Side-chain substitutions in a minibinder directed at ISCU

The target was the mitochondrial iron-sulfur cluster assembly enzyme ISCU: MKLQIQVDEDGKIVDARFKTFGCGSAIASSSLATEWVKGKTVEEALTIKNTDIAKELCLPPVKLHCSMLAEDAIKAALADYKLKQEGKGETEEK

The starting design was a 90-residue minibinder: SPKYTYIFVLGIDIEGISEEFIDRIVDKFLNRFPGASVYRDEDGLILVYRLESDDDDIEIDDYISDDFLKELGLDEIDNPVQVFMFRIEN

Here is the predicted structure of the unmutated complex.
């Protein structure tokens, strides 16, 4: 008898680090982003979207751009991780 | 099976940067990190490299050092550059 159990598990982000190179204005957004994801699972980090687009459109373009880059980079990396983990689980399920 | 997945992320503001310069960044990154993912939107270039390891002491500079960033030419622009590393418990 072969027992297969599908488990949808997102890993826990146990460490998050950053550095900047060049412009120092990105430091605040990078620090906030890494503190935001520490201690969360990947699924939790991806589903916490509480962005008010109307409010962000009021920000200066340079400030908004730096914040968007950090958020976009983190979400792209974590979404890539989650898709590959889910594919591995479904493959093992056969 | 490894204890951790490490995600290294290089985020680059590419506003005003030539396509030739962007192509060279991407080519050099992919040469150094085969299998890395490349994402791009209007003003951002995002390069992602993942690594599975049992080691819990890997640091950003072990893979994306300031010397490597200079090799990419990122010291020649004023645009923001951000590097992230996440350690994810498998």
């Amino acid at each position: 008898m072969k027992l297969q159990i599908q488990v949808d598990e997102d890993g826990k982000i146990v460490d998050a680090r950053f550095k900047t190179f060049g412009c120092g204005s990105a430091i605040a957004s990078s620090s906030l982003a890494t503190e935001w994801v520490k201690g969360k699972t990947v699924e939790e980090a991806l589903t916490i979207k509480n962005t008010d687009i109307a409010k962000e459109l009021c920000l200066p373009p340079v400030k908004l751009h730096c914040s968007m880059l950090a958020e976009d980079a983190i979400k792209a990396a974590l979404a890539d991780y989650k898709l590959k983990q889910e594919g591995k689980g479904e493959t093992e399920e056969k | 099976s490894p204890k951790y997945t490490y995600i290294f992320v290089l985020g680059i503001d590419i506003e005003g940067i030539s396509e030739e310069f962007i192509d060279r960044i991407v080519d050099k990154f992919l040469n150094r990190f085969p299998g890395a993912s490349v994402y791009r939107d209007e003003d951002g270039l995002i390069l992602v490299y993942r690594l599975e390891s049992d080691d819990d002491d890997i640091e950003i500079d072990d893979y994306i050092s300031d010397d490597f960033l200079k090799e990419l030419g990122l010291d020649e622009i004023d645009n923001p550059v951000q590097v992230f590393m996440f350690r994810i418990e498998n």

The site combined a target strand, running from Lys12 to Phe21, with neighbouring helices. The binder's fourth strand (Val81 to Glu89) paired with that strand through backbone hydrogen bonds, while its first three strands faced the target helix bearing Asp72, Ala73, Ala77 and Tyr81. All structures and effects on binding were computed rather than measured. Each design was compared with its parent, the best design up to that point.

I60V+I64M left predicted affinity essentially unchanged. In the parent, the binder's loop residue Ile60 lay against target Arg17, Phe18 and Lys19, and Ile64 made a backbone hydrogen bond to Lys19. Both replacements remained hydrophobic, which may explain the tolerance, but their contacts could not be modelled reliably.

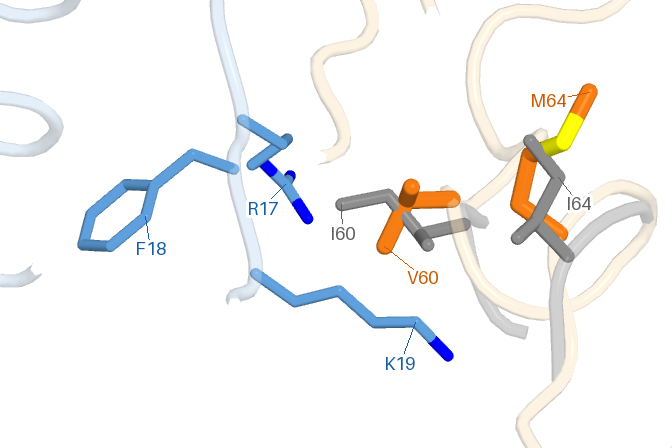
I60V+I64M beside target Arg17, Phe18 and Lys19, with old side chains gray, new ones orange and target residues blue. Each close-up shows one of several predicted models, with close polar atoms joined by dashes; some don't hold up in repeat predictions, and the text doesn't count them.

P80D was predicted to neither stabilize nor destabilize the complex. The binder's Pro80, in the loop before the fourth strand, only grazed target Leu69, whereas aspartate formed a hydrogen bond with target Ser25. Such a bond may do little more than repay the cost of stripping water from a carboxylate.

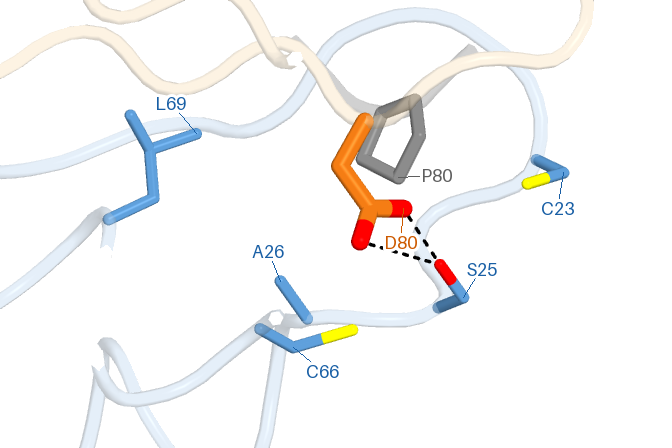
P80D with target Ser25, Ala26 and Leu69.

With P80R+M85I, predicted affinity again stayed about level. The binder's Met85 had paired with the backbone of target Arg17 and rested against that residue. Isoleucine generally suits strands, although no dependable pose was obtained. Position 80 had now accepted either charge, suggesting that little depended on its side chain.

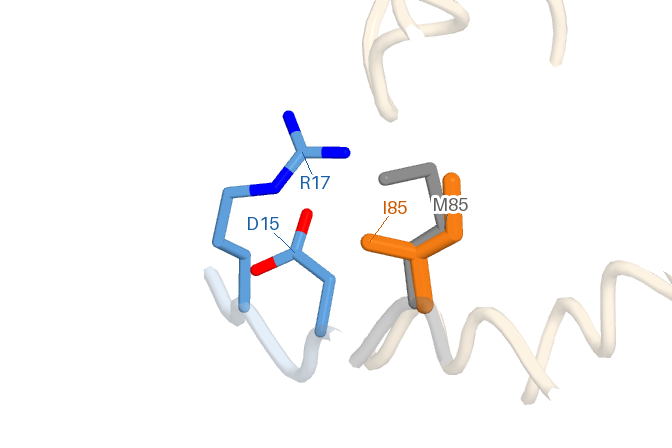
M85I with target Asp15 and Arg17.

F84L+R87Y was predicted to destabilize the complex. The binder's Phe84 had occupied a pocket formed by target Phe18, Ser30, Thr34, Ala70, Ala73 and Ile74, while Arg87 lay against target Val14 and Asp15 and bonded to their backbone. Leucine might underfill the pocket, and tyrosine lacks a positive charge to complement Asp15. The new arrangement was uncertain, however, and the two effects could not be separated.

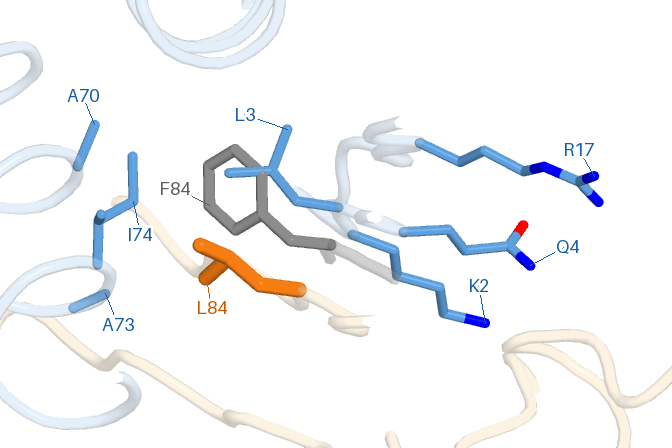
F84L among target residues including Ala70, Ala73 and Ile74.

Y39F+E52F made no appreciable difference to predicted affinity. On the binder's second strand, Phe39 gave up the tyrosine's hydrogen bond to target Asp80 but lay against Ala76 and Asp80. On the third, Phe52 lost the glutamate's salt bridge to target Lys88 and found no lasting partner. Both polar interactions thus appeared dispensable, perhaps because water competes well for such groups.

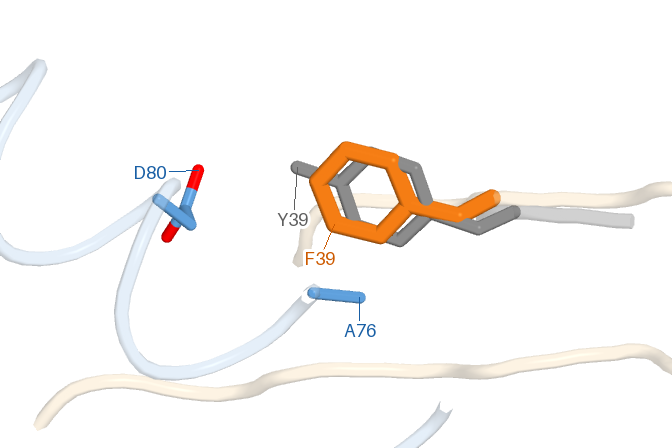
Y39F with target Ala76 and Asp80.

Predicted affinity was lower for I88A+E89N. At the end of the binder's fourth strand, Ile88 had nestled against target Gly11, Val42 and Tyr81, and Glu89 had paired with the backbone of target Lys12. Alanine would leave much of that hydrophobic contact unmade, a plausible cause, though the pose was unreliable and asparagine may also have contributed.

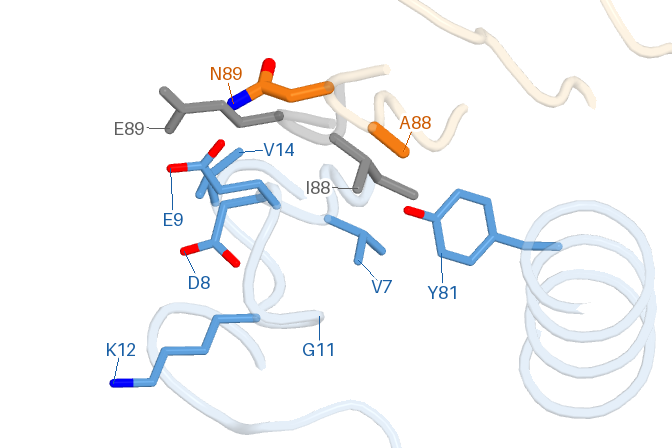
I88A+E89N near target Gly11, Lys12, Val14 and Tyr81.

F86M had a neutral predicted effect. The binder's Phe86 touched target Ala16, Val37 and Ile74, whereas methionine reached Ile13 and Leu78. A flexible hydrophobic chain seemed able to replace the ring by finding other partners in the same nonpolar region.

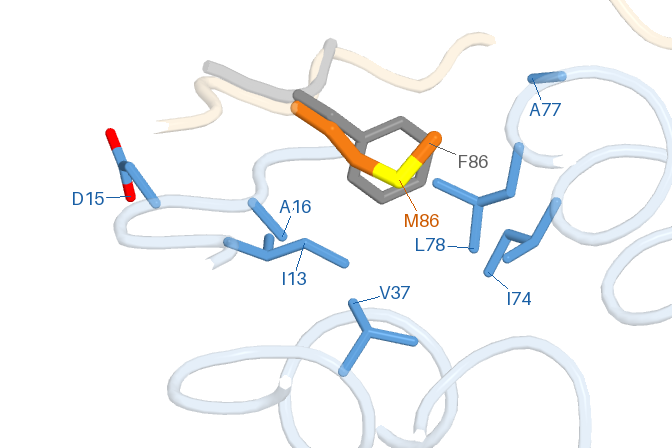
F86M among target Ile13, Ala16, Val37, Ile74 and Leu78.

V9L+V81L lowered predicted affinity. The binder's Val9, on the first strand, had sat against target Ala73 and Ala77, while Val81 paired with and leaned on target Phe21. Leucine is larger than valine and less inclined to form strands, so crowding or a weakened sheet was conceivable at either position. The model was too uncertain to decide.

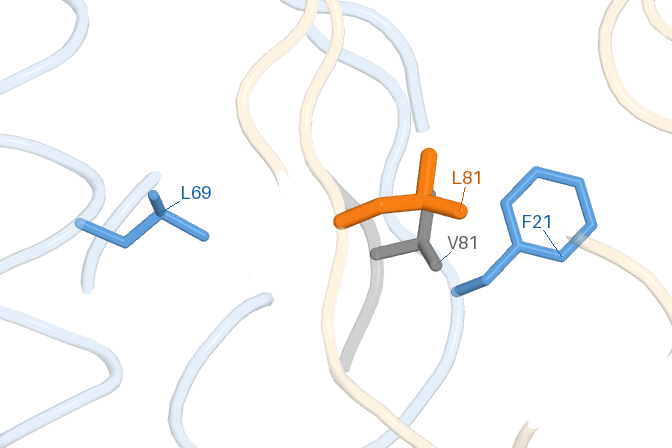
V81L with target Phe21 and Leu69.

For E52D+Q82I, predicted affinity matched the parent's fairly closely. The binder's shorter Asp52 no longer bridged to target Lys88. On the fourth strand, Gln82 had contacted target Ala26 and Ala70 and hydrogen-bonded to Ser30 and the Ala70 backbone. Isoleucine lost those bonds but touched Ala26, Leu69 and Ala70, apparently an even exchange of polar for nonpolar contact. The starting design therefore remained the parent.

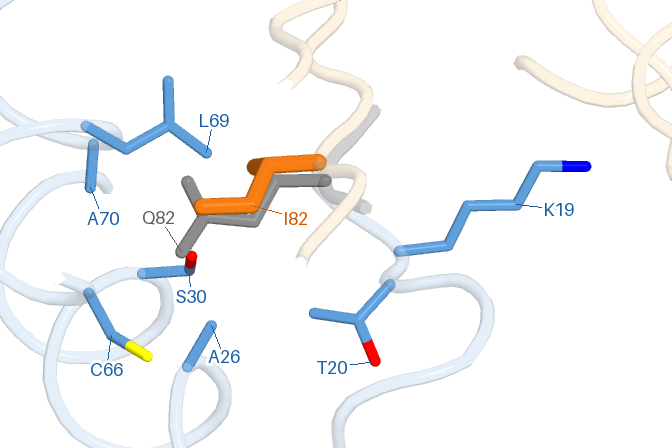
Q82I with target Ala26, Ser30, Leu69 and Ala70.

D41K+Q82M was predicted to stabilize the complex and became the new parent. On the binder's second strand, Asp41 had placed a negative charge near target Asp72. Lysine removed that pairing of like charges and lay against Asp72, though without a salt bridge. Binder Met82 contacted target Ala26, Leu69 and Ala70, just as isoleucine had in a design that gained nothing. This made relief of repulsion an attractive explanation, but methionine's flexibility could also have helped, and neither substitution was tested alone.

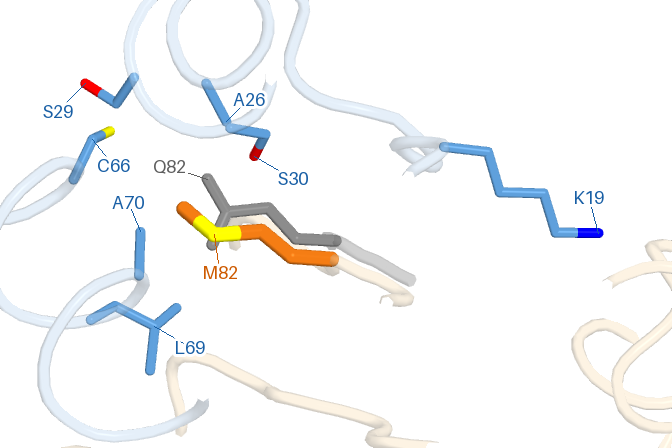
Q82M with target Ala26, Ser30, Cys66, Leu69 and Ala70.

Predicted affinity was higher with V9T+L51I, and both substitutions were carried forward. Binder Thr9, similar in shape to valine, kept the contacts with target Ala73 and Ala77. Position 51, on the third strand, had no persistent target contact before or after. Elsewhere, binder Leu74 and Asp75 lost touch with target Phe21, and Pro80 with Cys23. These contacts did not explain the gain, although isoleucine's preference for strands might have steadied the binder's sheet.

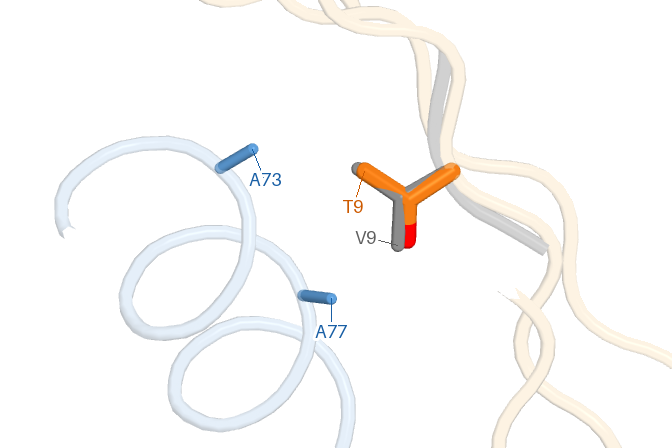
V9T with target Ala73 and Ala77.

I64D+I88Y gave much lower predicted affinity. Aspartate put a charge into the binder loop that bonded to target Lys19, and tyrosine introduced a bulky ring where Ile88 had fitted against target Gly11, Val42 and Tyr81. Neither could be placed with confidence. Designs with smaller and larger residues at position 88 had both fared worse, hinting at a snug fit, though each carried a second substitution.

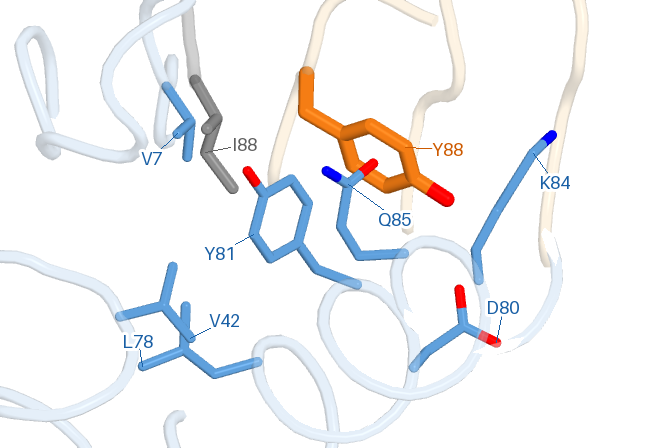
I88Y among target residues including Val42, Leu78 and Tyr81.

V83W+E89T was expected to destabilize the complex. Binder Val83 had paired with and rested on target Lys19, while Glu89 paired with target Lys12 and touched Val14. Backbone hydrogen bonds do not require a particular side chain, but a large indole could have disturbed the strand pairing. With the pose unresolved, the loss of glutamate, shared with the earlier E89N design, was also a candidate.

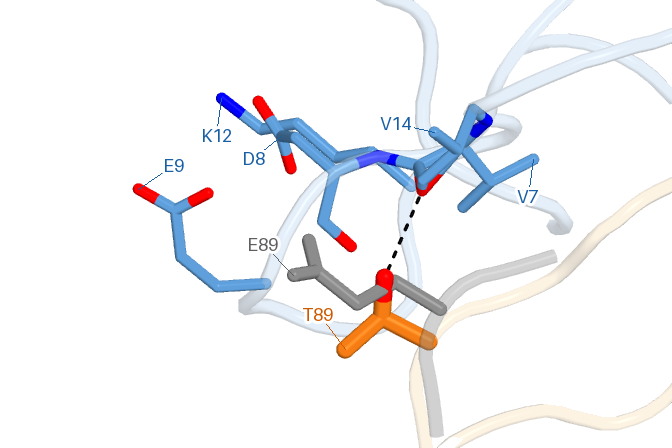
E89T near target Lys12 and Val14.

Y39F+F84W also reduced predicted affinity. Binder Phe39 again lost the hydrogen bond to target Asp80. Trp84 retained most of the phenylalanine's pocket contacts and hydrogen-bonded to target Thr34. Several binder residues gained contact with target Phe21, but binder Val48, Met82 and Phe86 parted from target Asp80, Cys66 and Ala77, respectively. Since Y39F had been tolerated in another pairing, the likelier cause was an oversized ring shifting the binder against the helices, despite its added hydrogen bond.

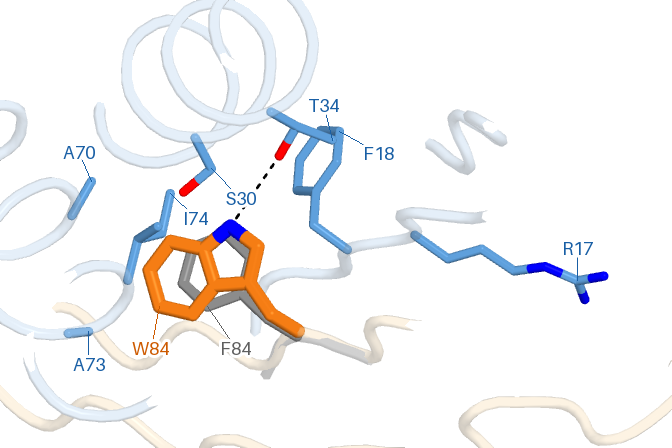
F84W among target Phe18, Ser30, Thr34, Ala70, Ala73 and Ile74.

Predicted affinity fell with R87V alone. In this parent, the binder's Arg87 formed a salt bridge with target Asp15 in addition to its backbone bonds to Val14 and Asp15. Valine instead paired with target Ile5 and Val7 and touched Ile5 and Gln6. Binder Tyr4 also lost target Val14, and new contacts with target Phe21 did not compensate. The change of partners suggested that arginine helped hold the intended strand pairing, consistent with the decline in the design containing R87Y.

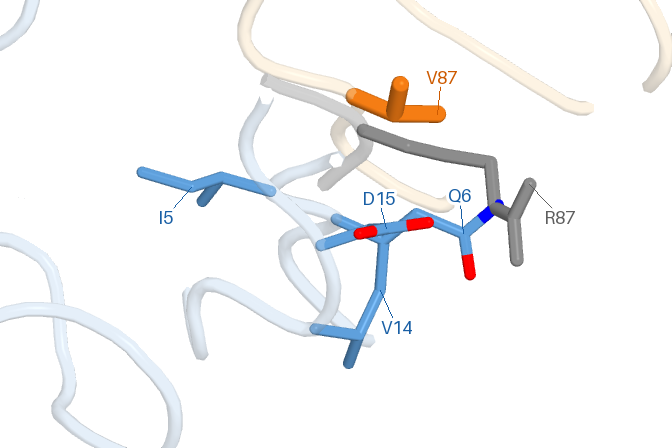
R87V with target Ile5, Gln6, Val14 and Asp15.

L45S was predicted to stabilize the complex greatly and was retained. Neither leucine nor serine at this position on the binder's third strand made sustained contact with the target. Elsewhere, binder Pro80 gained contact with target Ala26 and Met82 with Thr20, while Phe84 lost Ala70. These small shifts did not account for so large an effect, which may have arisen indirectly through the binder's own conformation.

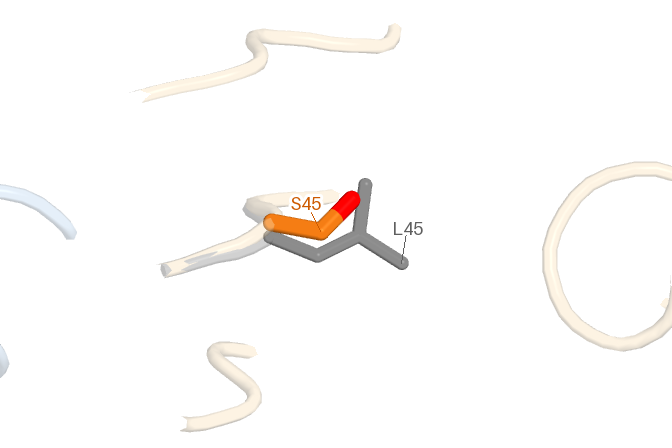
L45S, with no target residue close enough to be drawn.

The best design combined V9T+D41K+L45S+L51I+Q82M. Its predicted affinity was far higher than that of the starting design, and its interface was modelled with confidence.

Its sequence was: SPKYTYIFTLGIDIEGISEEFIDRIVDKFLNRFPGASVYRKEDGSILVYRIESDDDDIEIDDYISDDFLKELGLDEIDNPVMVFMFRIEN

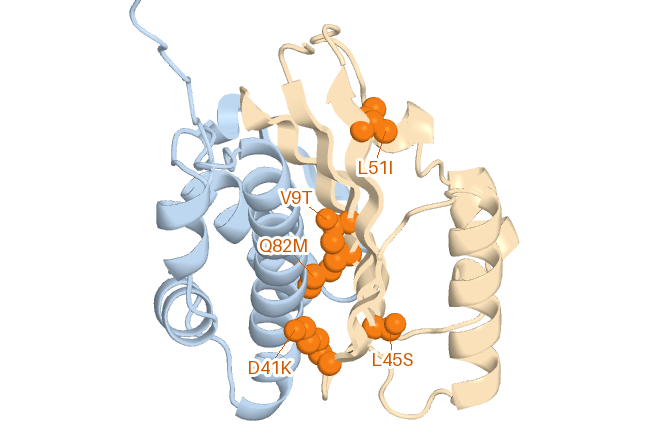
The final complex, with the target pale blue, the binder pale orange and side chains differing from the start shown as orange spheres.

Overall, the predictions favored a binder whose residues 81 to 89 paired with the target's edge strand and presented well-fitted hydrophobic side chains to the helices. They favored phenylalanine at binder position 84, phenylalanine or methionine at 86, isoleucine at 88 and valine at 81 and 83, together with arginine at 87 beside target Asp15. Methionine at 82 accompanied by lysine at 41, near target Asp72, was preferred, as was threonine at 9, against target Ala73 and Ala77, accompanied by isoleucine at 51. Most of these preferences rested on paired substitutions and remained tentative.

The predictions argued against changing side-chain size at positions 84 and 88, adding bulk at 9, 81 or 83, removing the arginine at 87, and possibly introducing a charge at 64, replacing the glutamate at 89 or keeping an acid at 41. Polar contacts from positions 39, 52 and 80 appeared to add little. Serine was strongly favored over leucine at 45, showing that positions without steady target contact also deserved attention.